# Design review of a minibinder against an Archangiaceae Hsp90 activator homologue

The target is the Activator of Hsp90 ATPase homologue 1/2-like C-terminal domain-containing protein from Archangiaceae, possibly a single domain of it: MTQASIGMGVARVEVEVTISAPRERVWRALVEEAGQWWPKDFYVGREPKGFVIEARPGGRVFEDWGGDAGALWYTVLVVEPPAVLEMAGHLTPAFGGPATTTVRLTLKEQGGETVVRVEDAVFGRVDENTSPRLREGWRTLMGSGGLKGHVEKKAP

The starting design is an 84-residue minibinder: MSPLAKYYLTPARITTEDGKEAVVFLEPDGWAKIRVDDEYYNYDLTEEELELLEELRARAMRGQAELSEEERKRLEEIIKKAQQ

Computed backbone of the complex, before any changes:
Amino acid sequence: MTQASIGMGVARVEVEVTISAPRERVWRALVEEAGQWWPKDFYVGREPKGFVIEARPGGRVFEDWGGDAGALWYTVLVVEPPAVLEMAGHLTPAFGGPATTTVRLTLKEQGGETVVRVEDAVFGRVDENTSPRLREGWRTLMGSGGLKGHVEKKAP
Amino acid sequence: MSPLAKYYLTPARITTEDGKEAVVFLEPDGWAKIRVDDEYYNYDLTEEELELLEELRARAMRGQAELSEEERKRLEEIIKKAQQ
Repeated sequence: MTQASIGMGVARVEVEVTISAPRERVWRALVEEAGQWWPKDFYVGREPKGFVIEARPGGRVFEDWGGDAGALWYTVLVVEPPAVLEMAGHLTPAFGGPATTTVRLTLKEQGGETVVRVEDAVFGRVDENTSPRLREGWRTLMGSGGLKGHVEKKAP
Repeated sequence: MSPLAKYYLTPARITTEDGKEAVVFLEPDGWAKIRVDDEYYNYDLTEEELELLEELRARAMRGQAELSEEERKRLEEIIKKAQQ
């Protein structure tokens, strides 16, 4: 009998998105308005009630399904408003793990715009598709279908 | 969690016969979330349908996302049932 093995490794990505708004507005949208822009494709709950970011050390980043139900996406590690959000999360086997991820989002003002940079490192079950999929995922979350589209739709 | 979960949960993406983009997500507790263009449908899978989606997900995880004609037709049937 042969014993199956799981490939273990590290995948890292960096994504940048430029949003046509001041950094304070982008920060508020990121941490206070996530339920308005978190794309439904990324929700894992059947009937999600919202998506919440508790922007403080030890805060939760999670889908609210009502009552005691929900899905924890991340625990917040570092917050330096309006510039830095670091957080850590886990993928269980039910979601394609086991894996652990650490994410650093930074906001830098550049002229009248904000550059949002995402650095994500995943340790655990990874393969050659992990980095391109993770990059595509963050581009979607931060881009026109997510944060960027939300902020720029409401820009004066 | 992680944006990677979406890709693990996505056994299939097809263009339907009437030209719409459909994305099928197999959620961990055995139901499907199906997006057709911009509309979303929750669909309770039969055992046979669940087995199909689990196989397609395993294949997609190996980078083998091609669908046979029969698999495509079965996915189209699931999508149509979800819209009803």

The site has two parts. The binder's N-terminus and first helix occupy a largely hydrophobic surface lined by target Trp73, Leu91, Phe95, Leu134 and Trp138. Beside it, the binder's sheet meets a more polar stretch, from target Lys40 to Arg46, which offers charged side chains and exposed backbone. All structures and outcomes here are computed, and none comes from an experiment.

## 1. Phenylalanine 25 to leucine, tryptophan 31 to phenylalanine

This mutant ranks far worse than the starting design. Binder Phe25 rests against target Asp41, which leucine only grazes. Binder Trp31 covers target Gly45 and Arg46, while the smaller phenylalanine reaches only Arg46. Reduced coverage of the polar stretch is a likely cause, though neither substitution is isolated.

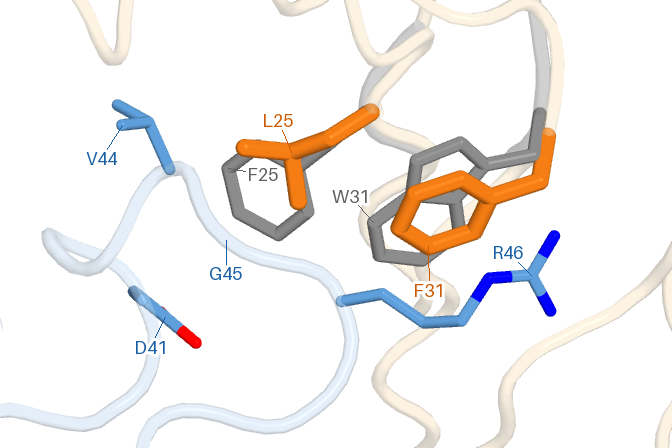
Phenylalanine 25 to leucine and tryptophan 31 to phenylalanine, with old side chains gray, new ones orange, and target Asp41, Gly45 and Arg46 blue. Each close-up shows one of several predicted models, with close polar atoms joined by dashes; some don't hold up in repeat predictions, and the text doesn't count them.

## 2. Lysine 33 to glycine, arginine 35 to histidine

The predicted effect is strongly negative. In the starting design, binder Lys33 hydrogen-bonds to the backbone of target Lys40, Asp41 and Tyr43, and binder Arg35 forms a salt bridge with that Asp41. The mutant cannot be placed reliably on the target, so its contacts are unknown. Removing both positive charges probably costs an anchor, and glycine may also weaken the strand.

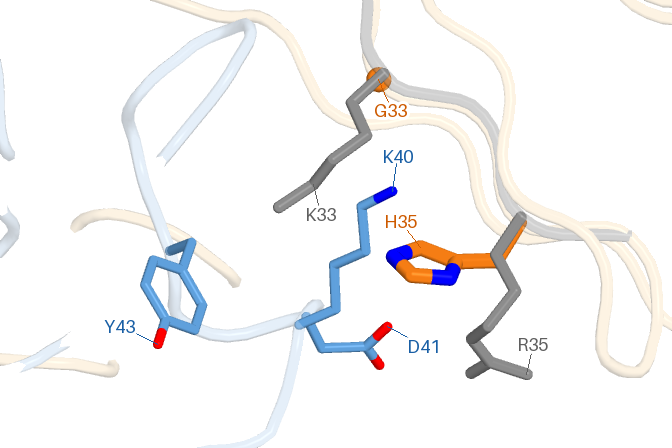
Lysine 33 to glycine and arginine 35 to histidine, laid onto the earlier design's pose beside target Lys40, Asp41 and Tyr43.

## 3. Glutamate 27 to glutamine

This mutant ranks better and becomes the best design so far. Binder Glu27 sits in a loop against target Val44, which glutamine touches only lightly, and binder Lys6 loses its salt bridge to target Asp41. These contacts do not explain the gain. Removing a negative charge beside a hydrophobic side chain may help.

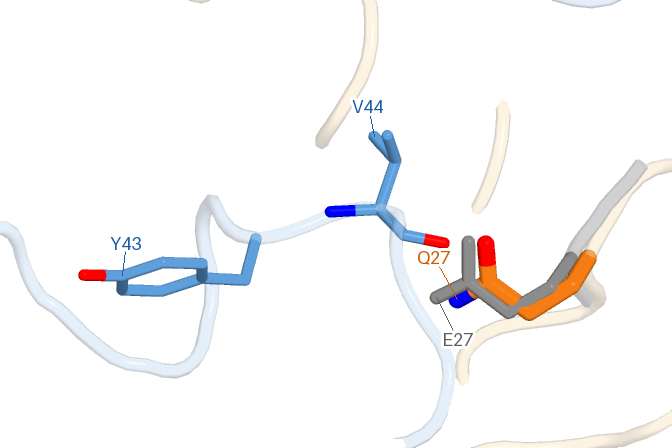
Glutamate 27 to glutamine, with target Tyr43 and Val44.

## 4. Lysine 33 to methionine, aspartate 44 to asparagine

The pair is predicted to destabilize the complex greatly. Methionine has roughly lysine's length but cannot donate hydrogen bonds to the target backbone. Asparagine keeps the shape of binder Asp44 without the charge that pairs it with target Arg46. Neither new residue holds a lasting contact, which suggests that shape alone is insufficient on this face of the sheet.

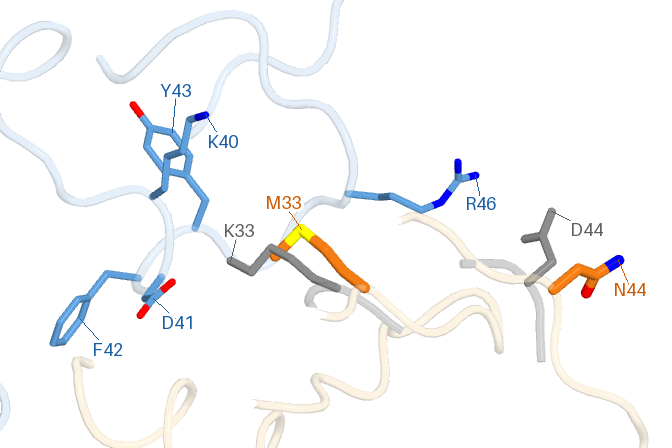
Lysine 33 to methionine and aspartate 44 to asparagine, with target Lys40, Asp41, Tyr43 and Arg46.

## 5. Lysine 33 to phenylalanine

On its own, this substitution ranks far worse than the best design so far. The ring merely brushes target Lys40 and Asp41, and the lysine's hydrogen bonds disappear. This mutant isolates binder Lys33 as important, probably because its ammonium group can satisfy a cluster of backbone carbonyls.

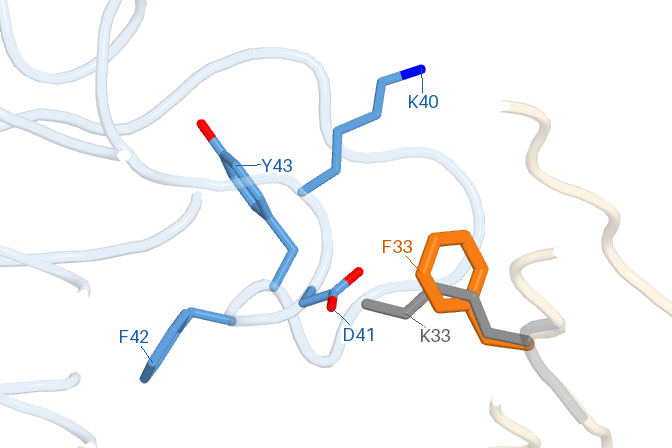
Lysine 33 to phenylalanine, beside target Lys40 through Tyr43.

## 6. Tyrosine 7 to serine

The predicted effect is neutral, and the best design so far stays as it is. Binder Tyr7, on the first helix, lies across target Arg133, Glu136 and Gly137 and hydrogen-bonds to the Gly137 backbone. Serine retains only the Arg133 contact. The ring therefore seems to contribute little overall, despite its reach.

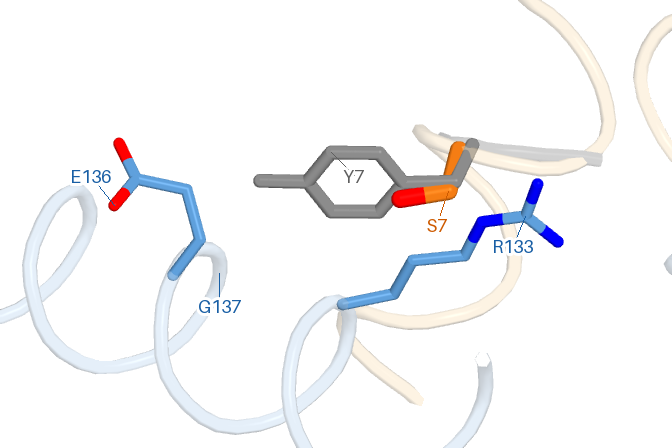
Tyrosine 7 to serine, with target Arg133, Glu136 and Gly137.

## 7. Serine 2 to isoleucine, tyrosine 40 to methionine

Together these have a negative predicted effect. Binder Ile2 keeps serine's contact with target Leu91 and adds target Tyr74 and Gly89, but neighboring binder Pro3 and Leu4 lose some packing. On the sheet, binder Met40 still meets target Lys40 but lacks tyrosine's hydrogen bond to target Asp41. Either a displaced N-terminus or the missing bond could be responsible.

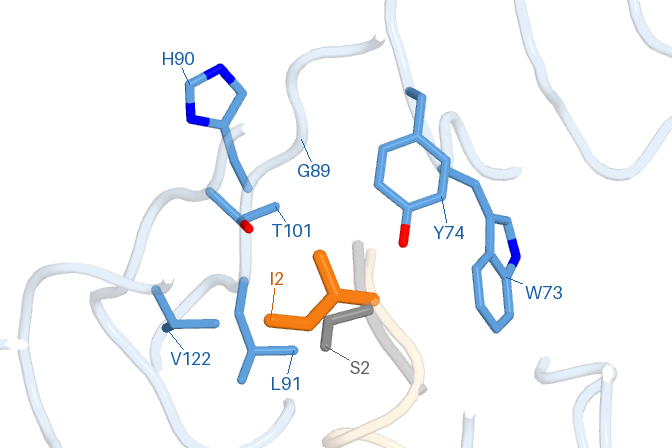
Serine 2 to isoleucine, among target Trp73, Tyr74, Gly89 and Leu91.

## 8. Tyrosine 8 to aspartate, aspartate 44 to serine

The mutant ranks far worse. Binder Tyr8 lies along the target loop of Ala94, Phe95 and Gly96; aspartate gives up Ala94 and hydrogen-bonds to the Gly96 backbone. Binder Ser44 loses the salt bridge to target Arg46, which pairs with binder Asp29 instead. The new polar contacts apparently cannot make up for the lost ring and original pairing.

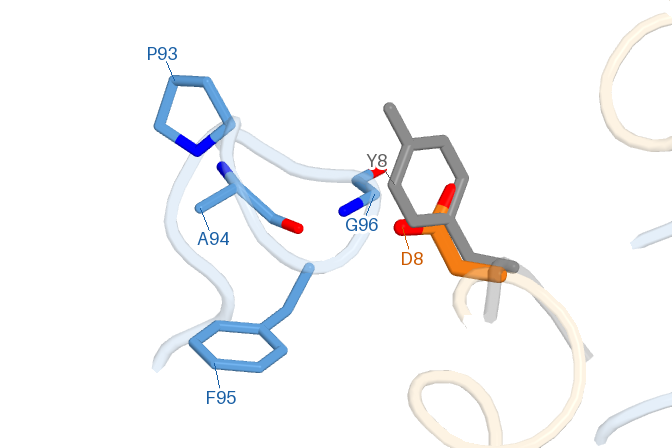
Tyrosine 8 to aspartate, beside target Pro93 through Gly96.

## 9. Tyrosine 8 to serine, tryptophan 31 to tyrosine

These substitutions are predicted to destabilize the complex. Binder Ser8 touches target Phe95 and bonds to its backbone, but no longer covers target Ala94 or Gly96. Binder Tyr31 keeps target Arg46 and loses Gly45. Both side chains shrink, and the lost packing plausibly outweighs the polar contacts gained.

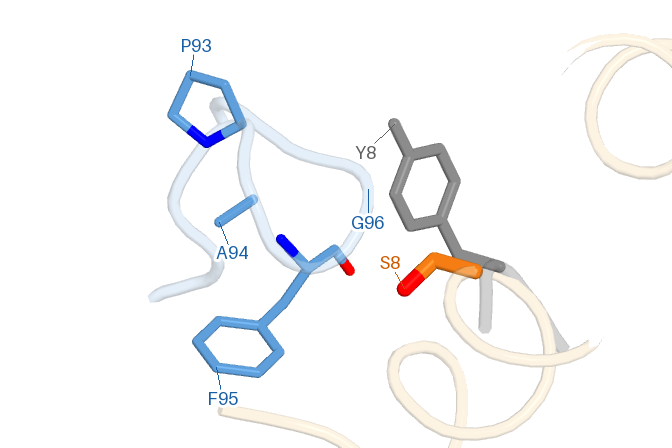
Tyrosine 8 to serine, with target Ala94, Phe95 and Gly96.

## 10. Tyrosine 8 to leucine

Leucine ranks worse here. It reaches only Gly96 of the target loop, and binder Ala5 also loses contact with target Phe95. Since nothing else is substituted, position 8 itself matters. Hydrophobicity alone appears insufficient, and a broad, flat ring probably fits this loop better.

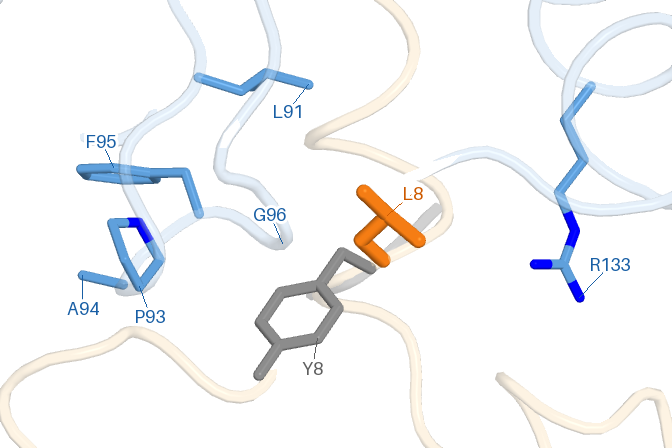
Tyrosine 8 to leucine, with target Ala94, Phe95, Gly96 and Arg133.

## 11. Proline 11 to valine, glycine 63 to asparagine

The predicted effect is positive, and both substitutions join Gln27 in the best design so far. Binder Gly63, in a loop, has no lasting target contact, whereas asparagine hydrogen-bonds to target Asn129. Binder position 11 stays off the interface, but valine generally suits a strand better than proline does. The gain could come from the new bond, a steadier fold or both.

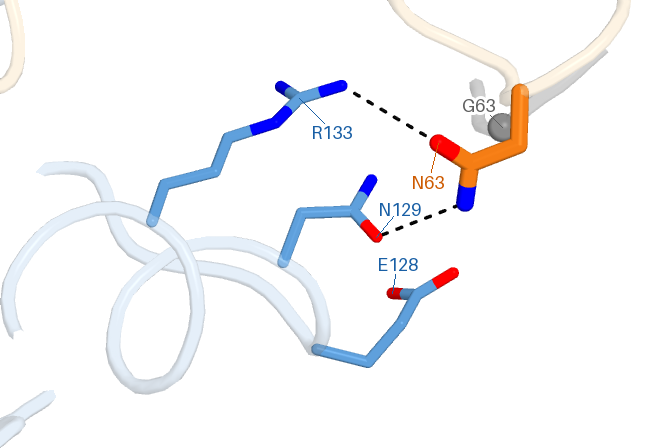
Glycine 63 to asparagine, with target Glu128, Asn129 and Arg133.

## 12. Leucine 4 to asparagine, aspartate 44 to asparagine

A large destabilization is predicted. Binder Leu4 fills a pocket formed by target Leu91, Val122, Thr130, Arg133 and Leu134. Asparagine retains only Leu134, bonding to its backbone, and a polar amide probably suits this pocket poorly. Binder position 44 also loses its salt bridge to target Arg46, so the penalty cannot be assigned to either substitution alone.

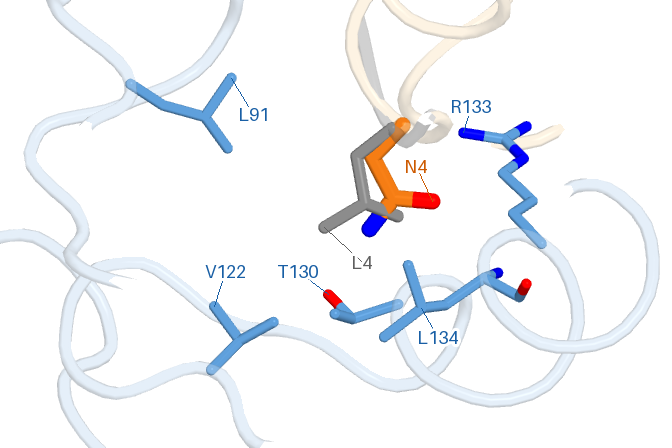
Leucine 4 to asparagine, among target Leu91, Val122, Thr130, Arg133 and Leu134.

## 13. Tyrosine 8 to aspartate, tryptophan 31 to tyrosine

This combination ranks worse. Binder Asp8 again trades target Ala94 for a bond to the Gly96 backbone. Binder Tyr31 bonds to the backbone of target Gly45 and Arg46 but no longer lies against Gly45. The penalty is milder than in mutant 8, hinting that binder Asp44 matters, although the backgrounds and accompanying substitutions differ.

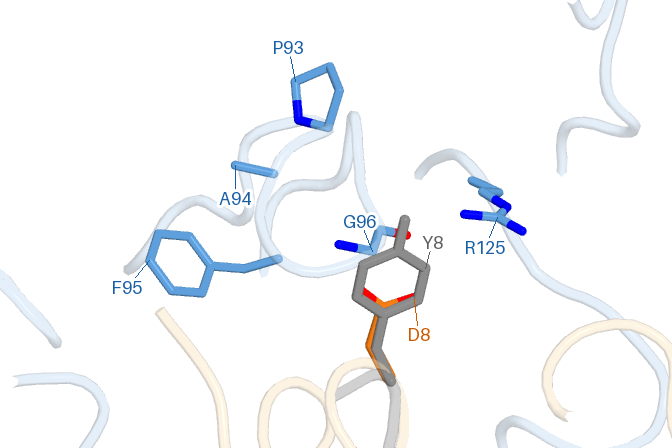
Tyrosine 8 to aspartate, with target Ala94, Phe95, Gly96 and Arg125.

## 14. Lysine 6 to tyrosine

The ranking is essentially unchanged, and lysine stays. Both side chains rest against target Asp41 and Phe42 from the first helix. Binder Lys6 has no salt bridge in the best design so far, which may be why its charge is dispensable.

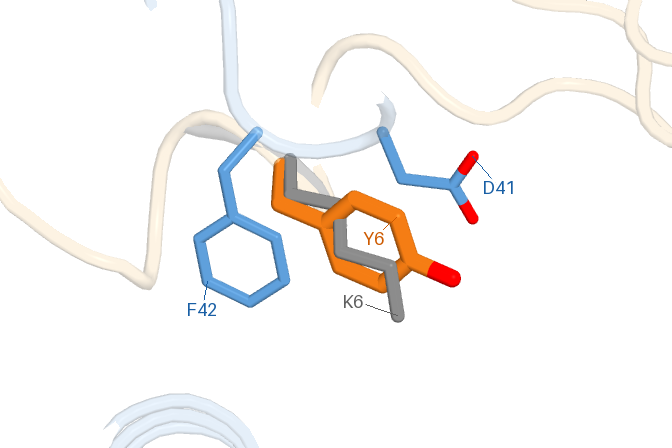
Lysine 6 to tyrosine, with target Asp41 and Phe42.

## 15. Phenylalanine 25 to tyrosine, tyrosine 40 to phenylalanine

This exchange has a neutral predicted effect and is not carried forward. Binder position 40 still lies against target Lys40 and Asp41 but stops hydrogen-bonding to Asp41, while binder Tyr25 starts to. With both rings retained, one hydroxyl may be standing in for the other.

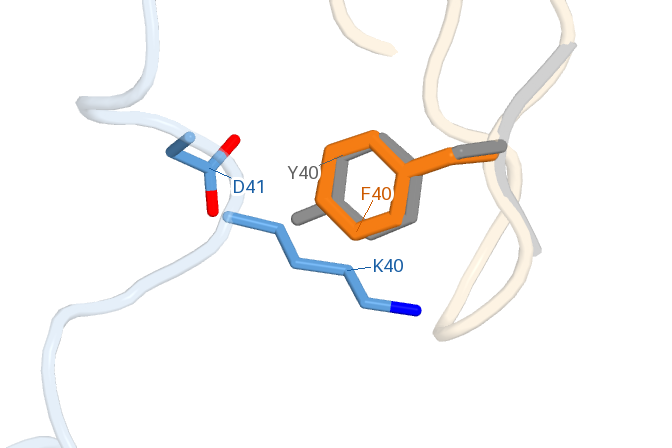
Tyrosine 40 to phenylalanine, with target Lys40 and Asp41.

## 16. Methionine 1 to glutamine, alanine 5 to valine

Here the predicted effect is negative. Binder Gln1 keeps the backbone pairing with target Trp73 and His90 and extends it to Leu72, but loses methionine's contact with target Val44. Binder Val5 reaches target Val44 and Trp73 as well as Phe95, while binder Pro3 and Leu4 lose some packing. A polar residue at position 1 or extra bulk at position 5 may shift the helix.

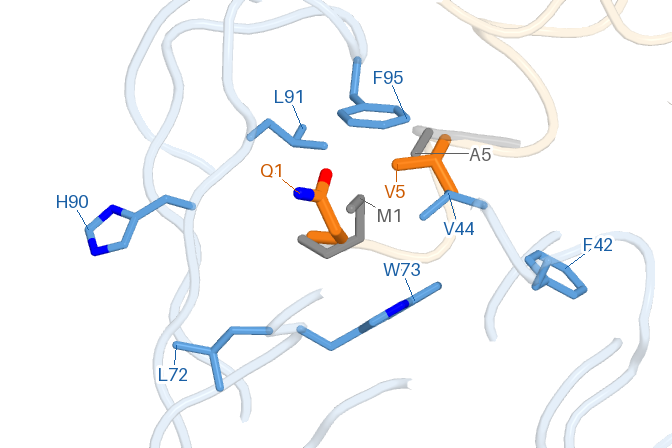
Methionine 1 to glutamine and alanine 5 to valine, with target Val44, Trp73, His90 and Phe95.

## 17. Tyrosine 7 to phenylalanine

Phenylalanine ranks about the same and is not kept. It still covers target Arg133, Glu136 and Gly137, without the hydrogen bond to the Gly137 backbone. As in mutant 6, that bond appears to be worth little.

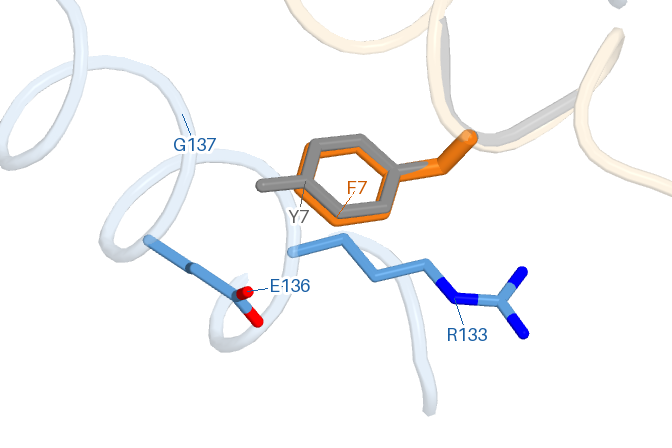
Tyrosine 7 to phenylalanine, with target Arg133, Glu136 and Gly137.

## 18. Tyrosine 7 to serine, leucine 9 to alanine

The pair is predicted to stabilize the complex, making this the best design so far. Binder Ser7 touches only target Arg133, and binder Ala9 gives up leucine's contact with target Phe95. On the binder's second helix, however, the backbones of Ala60 and Met61 gain hydrogen bonds to target Arg133 and Asn129, respectively. Smaller side chains may let that helix settle closer. Ser7 alone is neutral in an earlier background, which points to Ala9 or the combination without separating them.

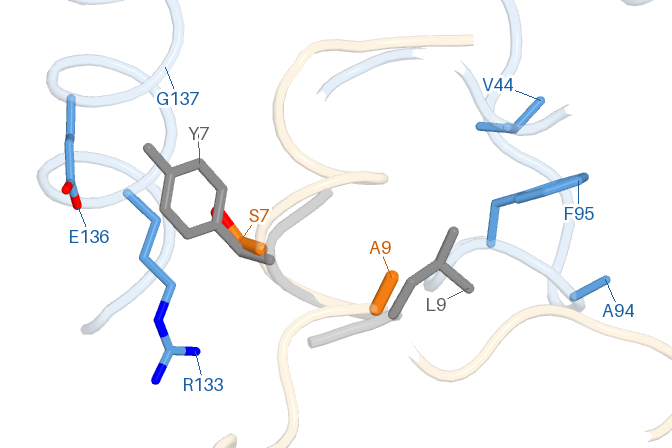
Tyrosine 7 to serine and leucine 9 to alanine, with target Val44, Phe95, Arg133 and Gly137.

## 19. Phenylalanine 25 to asparagine

This mutant ranks worse and is set aside. Asparagine loses the ring's contact with target Asp41, and binder Lys33 also stops resting against that residue. Taken with mutants 1 and 15, this suggests that an aromatic ring at position 25 helps enclose the target aspartate.

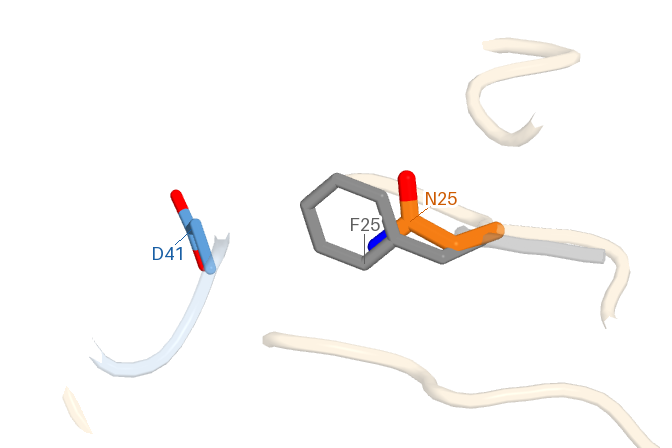
Phenylalanine 25 to asparagine, with target Asp41.

## The final design

The best design overall is mutant 18: MSPLAKSYATVARITTEDGKEAVVFLQPDGWAKIRVDDEYYNYDLTEEELELLEELRARAMRNQAELSEEERKRLEEIIKKAQQ

It carries tyrosine 7 to serine, leucine 9 to alanine, proline 11 to valine, glutamate 27 to glutamine and glycine 63 to asparagine. It ranks far better than the starting design, and its interface is predicted with confidence.

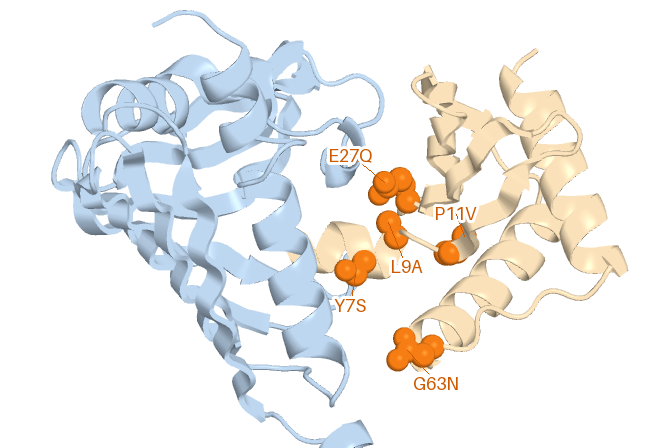
The final complex, with the target pale blue, the binder pale orange and side chains that differ from the start as orange spheres.

## What this target wants from a binder

On the hydrophobic surface, the predictions favor nonpolar binder residues: Met1 against target Trp73, Pro3 against target Trp138, and Leu4 in the pocket by target Leu91 and Leu134. Support for Met1 and Leu4 comes from double mutants, and for Pro3 from contacts alone. An aromatic residue, binder Tyr8, is favored over the target's Phe95 loop.

Along the polar stretch, the clearest preference is for binder Lys33, donating hydrogen bonds to the target backbone. Target Asp41 is best surrounded by aromatic rings at binder positions 25 and 40, with binder Arg35 supplying a positive charge. Target Arg46 is best met by the large ring of binder Trp31 and the negative charge of binder Asp44. Of these positions, only 25 and 33 are tested singly.

Binder positions 6 and 7 tolerate change. The predictions also favor neutral Gln27, small Ser7 and Ala9 together, and Val11 together with Asn63, which reaches target Asn129. They disfavor removing the sheet's interface charges, putting polar side chains in the hydrophobic anchors, and shrinking the rings at binder positions 8, 25 and 31, even when new hydrogen bonds form in exchange.